# Fitting a minibinder to an Oxalicibacterium ferredoxin-type protein

The site on this 4Fe-4S ferredoxin-type domain-containing protein from Oxalicibacterium posed a problem of mixed chemistry. Nonpolar side chains on a helix and neighbouring strands lay among charged residues and polar loops. A 93-residue minibinder had to cover the former without burying unpartnered charges or hydrogen-bonding groups. All structures and binding changes here were computed, not measured.

Target sequence: MNTLQYLENIRRAAMKTHRETYRGWPLQVTARLCSENKDCEDCHYCPLIVVTEQQSIGFRELEVCCDRGYCSVDECVNAGIALAHQFIDCRV

Starting binder: SRFPRMIIRKLKRAKTPEQLKLALAFIAELALRLYRAGRRGDVRRIARIIAKDIPPDPGAPFTPEKAARLSPKGRRELLELLREIAEDIEANN

The predicted pose of the binder on its target:
């Protein structure tokens, strides 16, 4: 196992993934460590939010933007779910 | 630019295996940022310090029990290295 693989395995221990289907749209929220510094010392979880839109000739994955950090993995996941739901609600 | 200082605080304050696991995960994230910034020497030093106490275990998840194997010496060495990195980054602003 090389140096980067070793560190990536450690980093992955701070991630949590939630999957569900909402109003026919698959969605995935991954709480991960933010890629940028935040002002609050405890608010370093950032959601990666992806929804899947069914197309007439396939599907496409859409990333829902969120620039806010959250103080816990669970808060981050729950916020990402709410944002995904809002995104889908505006399009159905 | 506050990221290394925040990590130093998390490592200093870590009292439980779970808190130590989280602190080490933040250190690993910092190492990936340092790698992208071209500071590969710092990345290797970070990994070397941790690996002395916590050998690689391919295919296995990183658990709080593994994180708790980090020795007092390993913790001190990480804190010193993180402080050096923080000061170097701050000096270049």
């Amino acid at each position: 196992m090389n140096t980067l693989q070793y560190l990536e395995n450690i980093r992955r221990a701070a991630m949590k993934t939630h999957r569900e289907t909402y109003r026919g749209w698959p969605l995935q929220v991954t709480a991960r460590l933010c890629s940028e510094n935040k002002d609050c010392e405890d608010c370093h979880y950032c959601p990666l939010i992806v929804v899947t839109e069914q197309q007439s000739i396939g599907f496409r994955e859409l990333e829902v933007c969120c620039d806010r950090g959250y103080c816990s993995v669970d808060e981050c996941v729950n916020a990402g779910i709410a944002l995904a739901h809002q995104f889908i609600d505006c399009r159905v | 630019s506050r990221f290394p200082r925040m990590i130093i605080r998390k490592l200093k304050r870590a009292k439980t295996p779970e808190q130590l696991k989280l602190a080490l995960a933040f250190i690993a994230e910092l190492a990936l940022r340092l790698y992208r910034a071209g500071r590969r020497g710092d990345v290797r030093r970070i990994a070397r310090i941790i690996a002395k106490d916590i050998p690689p275990d391919p295919g296995a998840p990183f658990t709080p029990e593994k994180a708790a194997r980090l020795s007092p010496k390993g913790r001190r060495e990480l804190l010193e290295l993180l402080r050096e990195i923080a000061e170097d980054i701050e000096a270049n602003n």

## 1. L24→F, F26→W, A47→E, D57→M

The predicted takeaway for L24→F, F26→W, A47→E and D57→M was that binding deteriorated relative to the starting design. In the binder's second helix, W26 kept the phenylalanine's contacts with target L33 and H44. In the third, E47 left target L7 for T3 and Y6, perhaps because a carboxylate suited that leucine poorly. Binder positions 24 and 57 remained peripheral.

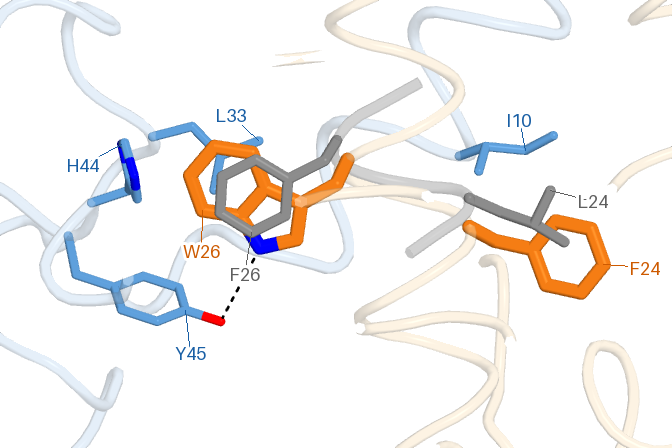
F26→W and L24→F near target I10, L33, H44 and Y45, with old side chains gray, new ones orange and target residues blue. Throughout, dashed lines are the polar contacts of just the one model drawn; some don't hold up in repeat predictions, and the text doesn't count them.

## 2. A25→Q, R33→H

Following A25→Q and R33→H, predicted binding was reduced. The binder's Q25 hydrogen-bonded to the backbone of target R11 and A13, but its shorter H33 lost the arginine's bonds to the backbone of target C34 and S35. The binder shifted, giving up contacts with target E41, H44 and Y45.

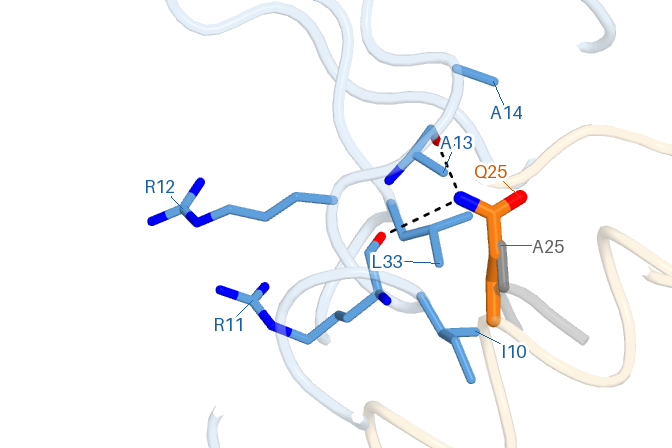
A25→Q beside target I10, R11, A13 and A14.

## 3. R13→F, K21→V, R33→K

The predicted affinity with R13→F, K21→V and R33→K roughly equalled that of the starting design, which was retained. The binder's K33 still donated a hydrogen bond, now to target S35, while its V21 only grazed target A13 and F13 found no lasting partner. New contacts near the binder's N-terminus may have offset a lost salt bridge to target E41.

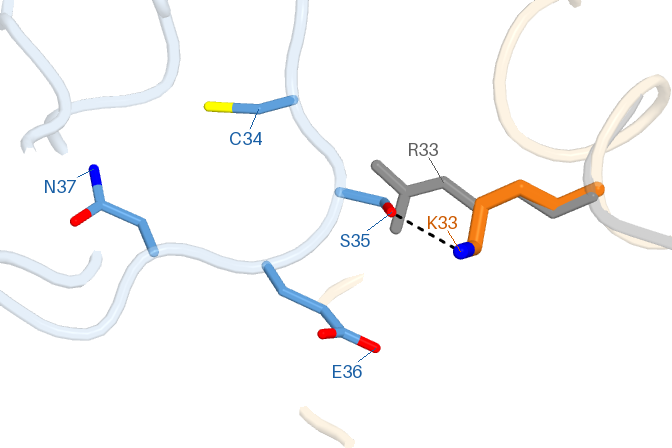
R33→K beside target C34, S35, E36 and N37.

## 4. A25→E, F26→Y, L32→F, Y35→N

The variant with A25→E, F26→Y, L32→F and Y35→N was predicted to bind more strongly and became the best design so far. All these mutations lay in the binder's second helix. E25 reached across target A13, A14 and L33 to hydrogen-bond with Y45, beyond the alanine's reach. Binder Y26 kept its ring against target L33 and H44 and added a hydrogen bond to the C34 backbone.

The leucine at binder position 32 had rested on target R11, whereas the broader phenylalanine also covered L4, L7 and E8. Binder N35 still touched target L4. Better coverage and new polar pairings plausibly helped, but no single mutation could take the credit.

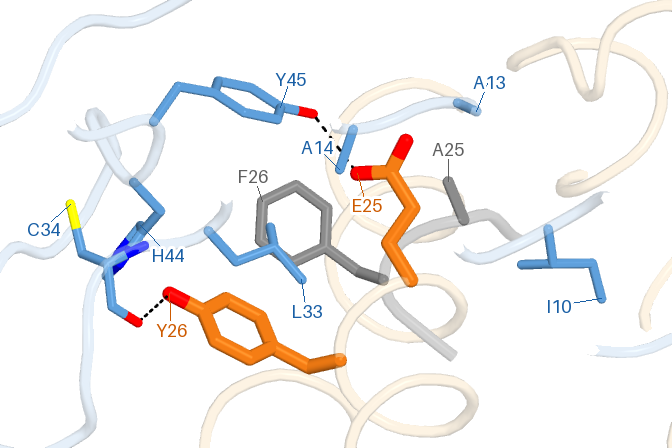
A25→E and F26→Y among target A13, A14, L33, C34, H44 and Y45.

## 5. L22→S, Y26→H

Checked in silico, L22→S with Y26→H looked like a major downgrade. Binder S22 replaced the leucine's packing on target H44 and Y45 with a hydrogen bond to Y45. Binder H26 still packed nearby but no longer bonded to the target's C34 backbone. Both side chains became smaller and more polar, probably covering this patch less well.

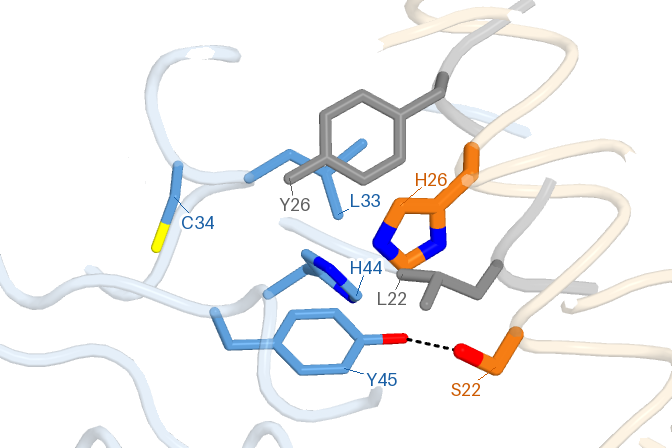
Y26→H and L22→S near target L33, C34, H44 and Y45.

## 6. E25→K, F32→E

The binder with E25→K and F32→E was predicted to underperform the best design so far by a wide margin. Its K25 held only target A13, losing the hydrogen bond to Y45. Its E32 surrendered the ring's packing and set a negative charge near target E8, a likely source of repulsion.

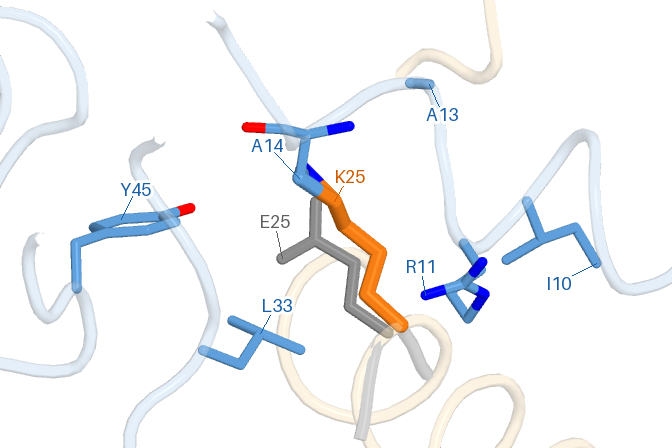
E25→K near target A13, A14, L33 and Y45.

## 7. Y26→W, D57→V

For Y26→W and D57→V, the computed takeaway was that binding deteriorated sharply. The binder's tryptophan stayed on target L33 but lost H44 and the C34 backbone bond, suggesting that extra ring area could not replace a well-placed hydroxyl. Binder loop position 57 hardly touched the target either way.

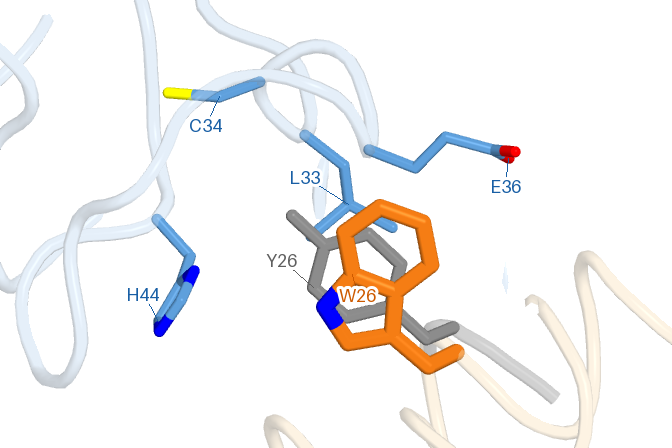
Y26→W beside target L33, C34 and H44.

## 8. L22→M, F32→Y, A47→F, A60→W

Following L22→M, F32→Y, A47→F and A60→W, modelled binding was greatly reduced. Binder M22 kept the leucine's partners, but Y32 lost target L4 and L7, and binder F47 moved from target L7 to T3 and Y6. Binder W60 lay on target A13, without the earlier backbone bond to N9. The binder was displaced, possibly by the added bulk along the target helix.

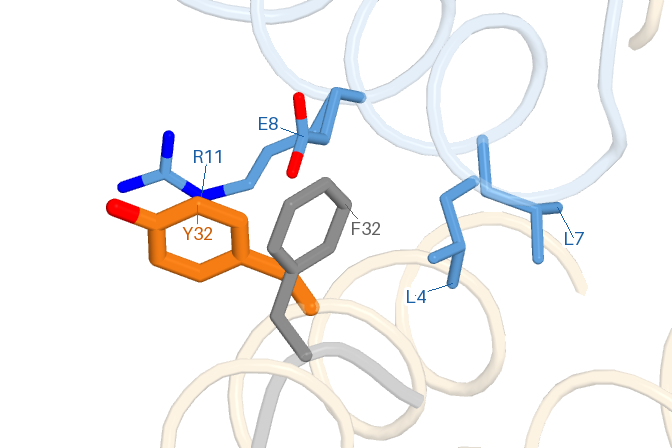
F32→Y beside target L4, L7, E8 and R11.

## 9. E18→K, E25→M, F32→E

The affinity predicted for E18→K, E25→M and F32→E trailed that of the best design so far. Binder M25 covered target A13 and A14 but lost L33 and the Y45 hydrogen bond. Binder E32 again traded packing for a like charge near target E8, while binder K18 made no persistent contact.

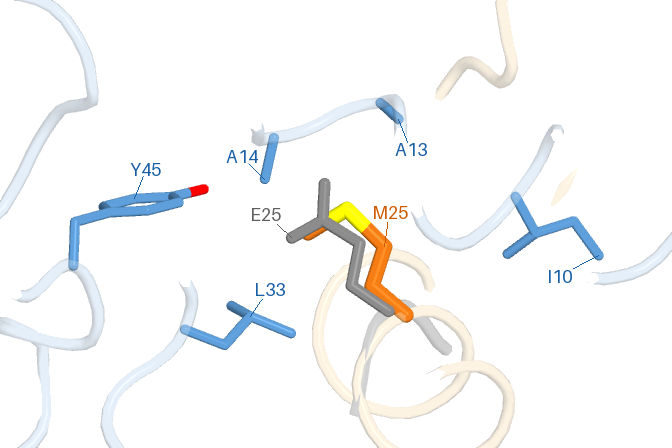
E25→M near target A13, A14, L33 and Y45.

## 10. E18→K, I50→L, P72→A

The variant with E18→K, I50→L and P72→A probably bound more strongly, according to the prediction, and became the best design so far. In the binder's third helix, L50 kept the isoleucine's packing on target Y6 and added a hydrogen bond to it through the binder backbone. Moving the side-chain branch away from the backbone may have eased that approach, though this mutation was not tested alone. Binder K18 only brushed target C71, and binder A72 had no stable contact.

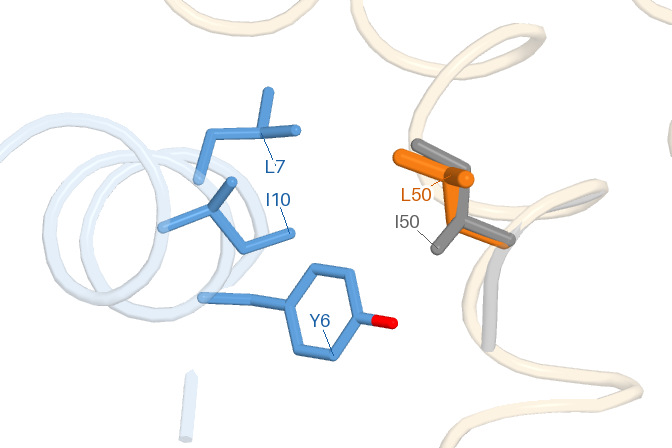
I50→L beside target Y6, L7 and I10.

## 11. E25→D, E29→D, P58→L

In silico, E25→D, E29→D and P58→L looked like a downgrade. Binder D29 preserved the salt bridge to target R11, and binder L58 added target Q5 and N9 to its M1 contact. Binder D25, however, retained only target A14. Aspartate carried the same charge as glutamate but was apparently too short to reach target Y45.

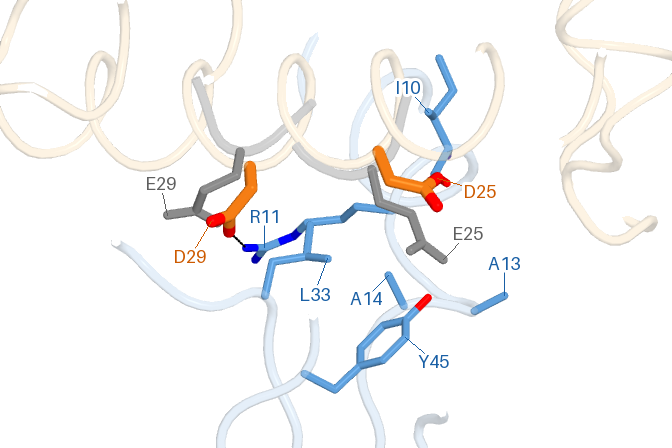
E25→D and E29→D near target R11, A14 and Y45.

## 12. L22→V, E25→M, F32→E, G74→A

The binder with L22→V, E25→M, F32→E and G74→A was expected to underperform the best design so far. Its M25 reproduced the glutamate's packing without the hydrogen bond to target Y45, and its smaller V22 held only target H44. Binder E32 once more faced target E8 in place of the ring's broad contact. Binder A74 had no lasting partner.

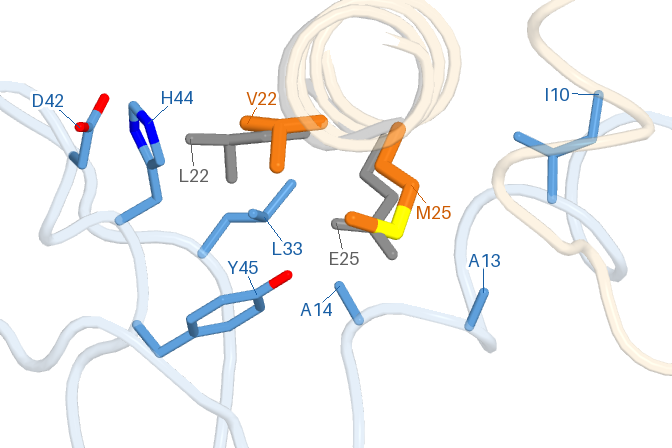
E25→M and L22→V near target A13, A14, L33, H44 and Y45.

## 13. S1→P, E25→D, F32→L, P58→I

The takeaway for S1→P, E25→D, F32→L and P58→I was a steep predicted loss of binding. Binder D25 again held only target A14. Binder L32 kept target E8 and R11 but left L4 and L7, suggesting that hydrophobicity alone was insufficient there. Binder I58 exchanged target M1 for Q5 and N9, and binder P1 stayed out of the interface.

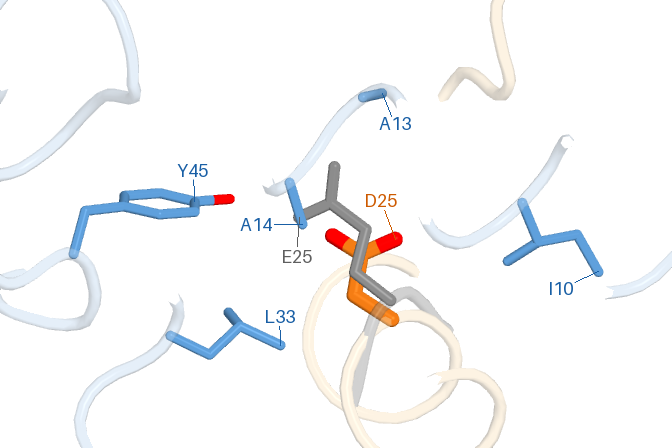
E25→D near target A13, A14, L33 and Y45.

## 14. Y26→F, P55→L

Following Y26→F and P55→L, predicted binding was much reduced. Binder F26 still packed on target L33 and H44 but had no hydroxyl for the C34 backbone, and binder position 55 only skimmed target Y6 before and after. This pointed to the hydroxyl, although the loop mutation and lost contacts with target E41 and D42 could also have mattered.

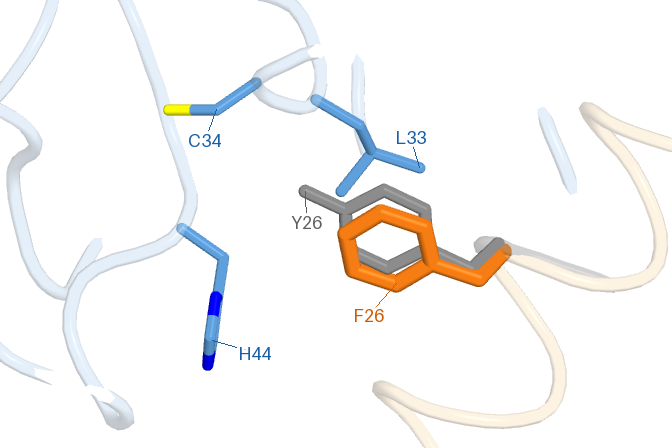
Y26→F beside target L33, C34 and H44.

## 15. E25→Q, F32→M, R44→E

The computed affinity with E25→Q, F32→M and R44→E fell far behind that of the best design so far. Despite resembling glutamate in shape, binder Q25 turned from target Y45 to bond with the I10 backbone, perhaps because an amide can also donate hydrogen bonds. Binder M32 lost target L4, and binder position 44 remained marginal, near target T3.

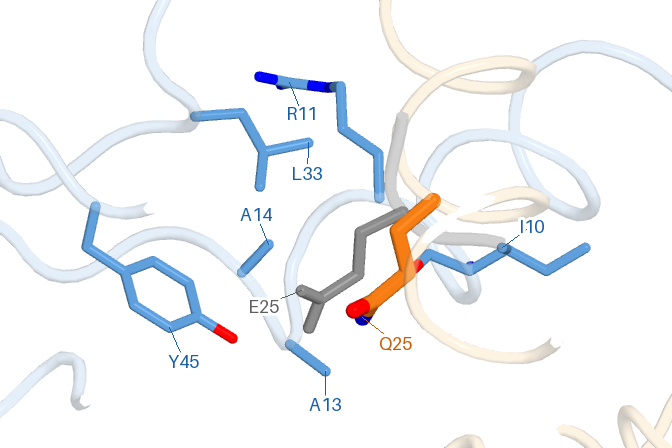
E25→Q near target I10, A13, A14 and Y45.

## 16. E25→H, N35→I

The variant with E25→H and N35→I was predicted to bind far less strongly. Binder H25 kept target A13 and A14 but also chose the I10 backbone, abandoning L33 and Y45. Binder I35 touched target L4 just as asparagine had, making position 25 the likelier cause.

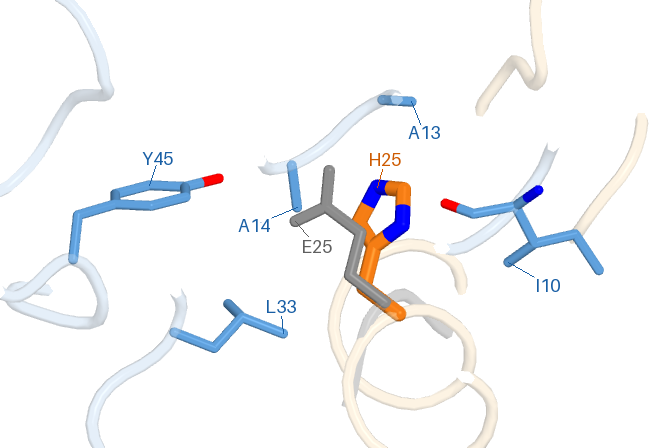
E25→H near target I10, A13, A14 and Y45.

## 17. L22→V, P55→A

Checked in silico, L22→V with P55→A looked like an upgrade, and both mutations were kept. Binder V22 held target H44 and Y45 while releasing D42, and binder A55 remained at the edge of target Y6. Binder M6 and K10 gained contacts with target E36 and N37, respectively, but other hydrogen bonds disappeared. The contacts did not clearly explain the gain.

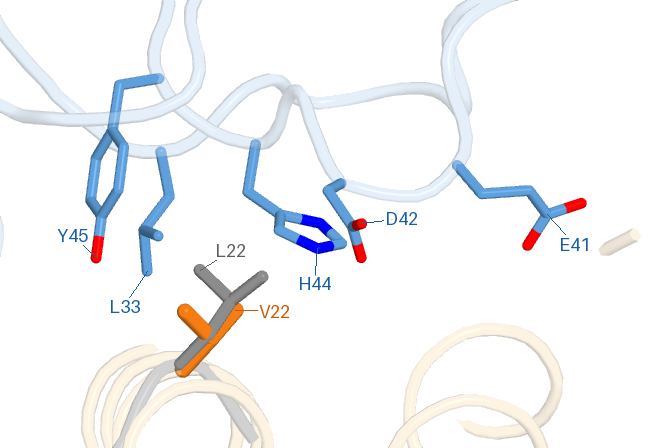
L22→V near target D42, H44 and Y45.

## What this target wants from a binder

The best design overall carried E18→K, L22→V, A25→E, F26→Y, L32→F, Y35→N, I50→L, P55→A and P72→A. It had a confidently modelled interface and was predicted to bind far better than the starting design.

Final binder: SRFPRMIIRKLKRAKTPKQLKVALEYIAELAFRLNRAGRRGDVRRIARILAKDIAPDPGAPFTPEKAARLSAKGRRELLELLREIAEDIEANN

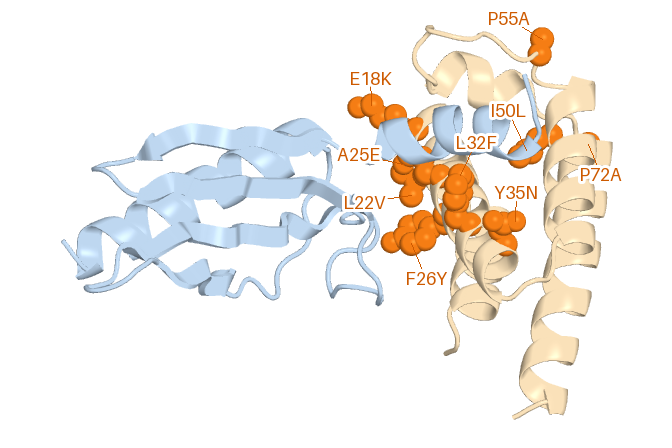
The final complex, with the target pale blue, the binder pale orange and side chains that differ from the start as orange spheres.

The predictions favored an interface built on the binder's second helix. Position 25 suited glutamate, long enough to cross target A13, A14 and L33 and accept a hydrogen bond from Y45. Position 26 suited tyrosine, with its ring on target L33 and H44 and its hydroxyl at the C34 backbone. Position 32 suited phenylalanine, spanning target L4, L7, E8 and R11. In support, the binder had a compact nonpolar residue at 22, an acid at 29 facing target R11, and leucine at 50 against target Y6.

The predictions disfavored variants that put an acid at binder position 32 near target E8, a bulky or charged residue in place of binder A47, or any tested substitute for binder E25, Y26 or F32. Because mutations always came in groups, these preferences remained inferences, strongest where the same loss recurred.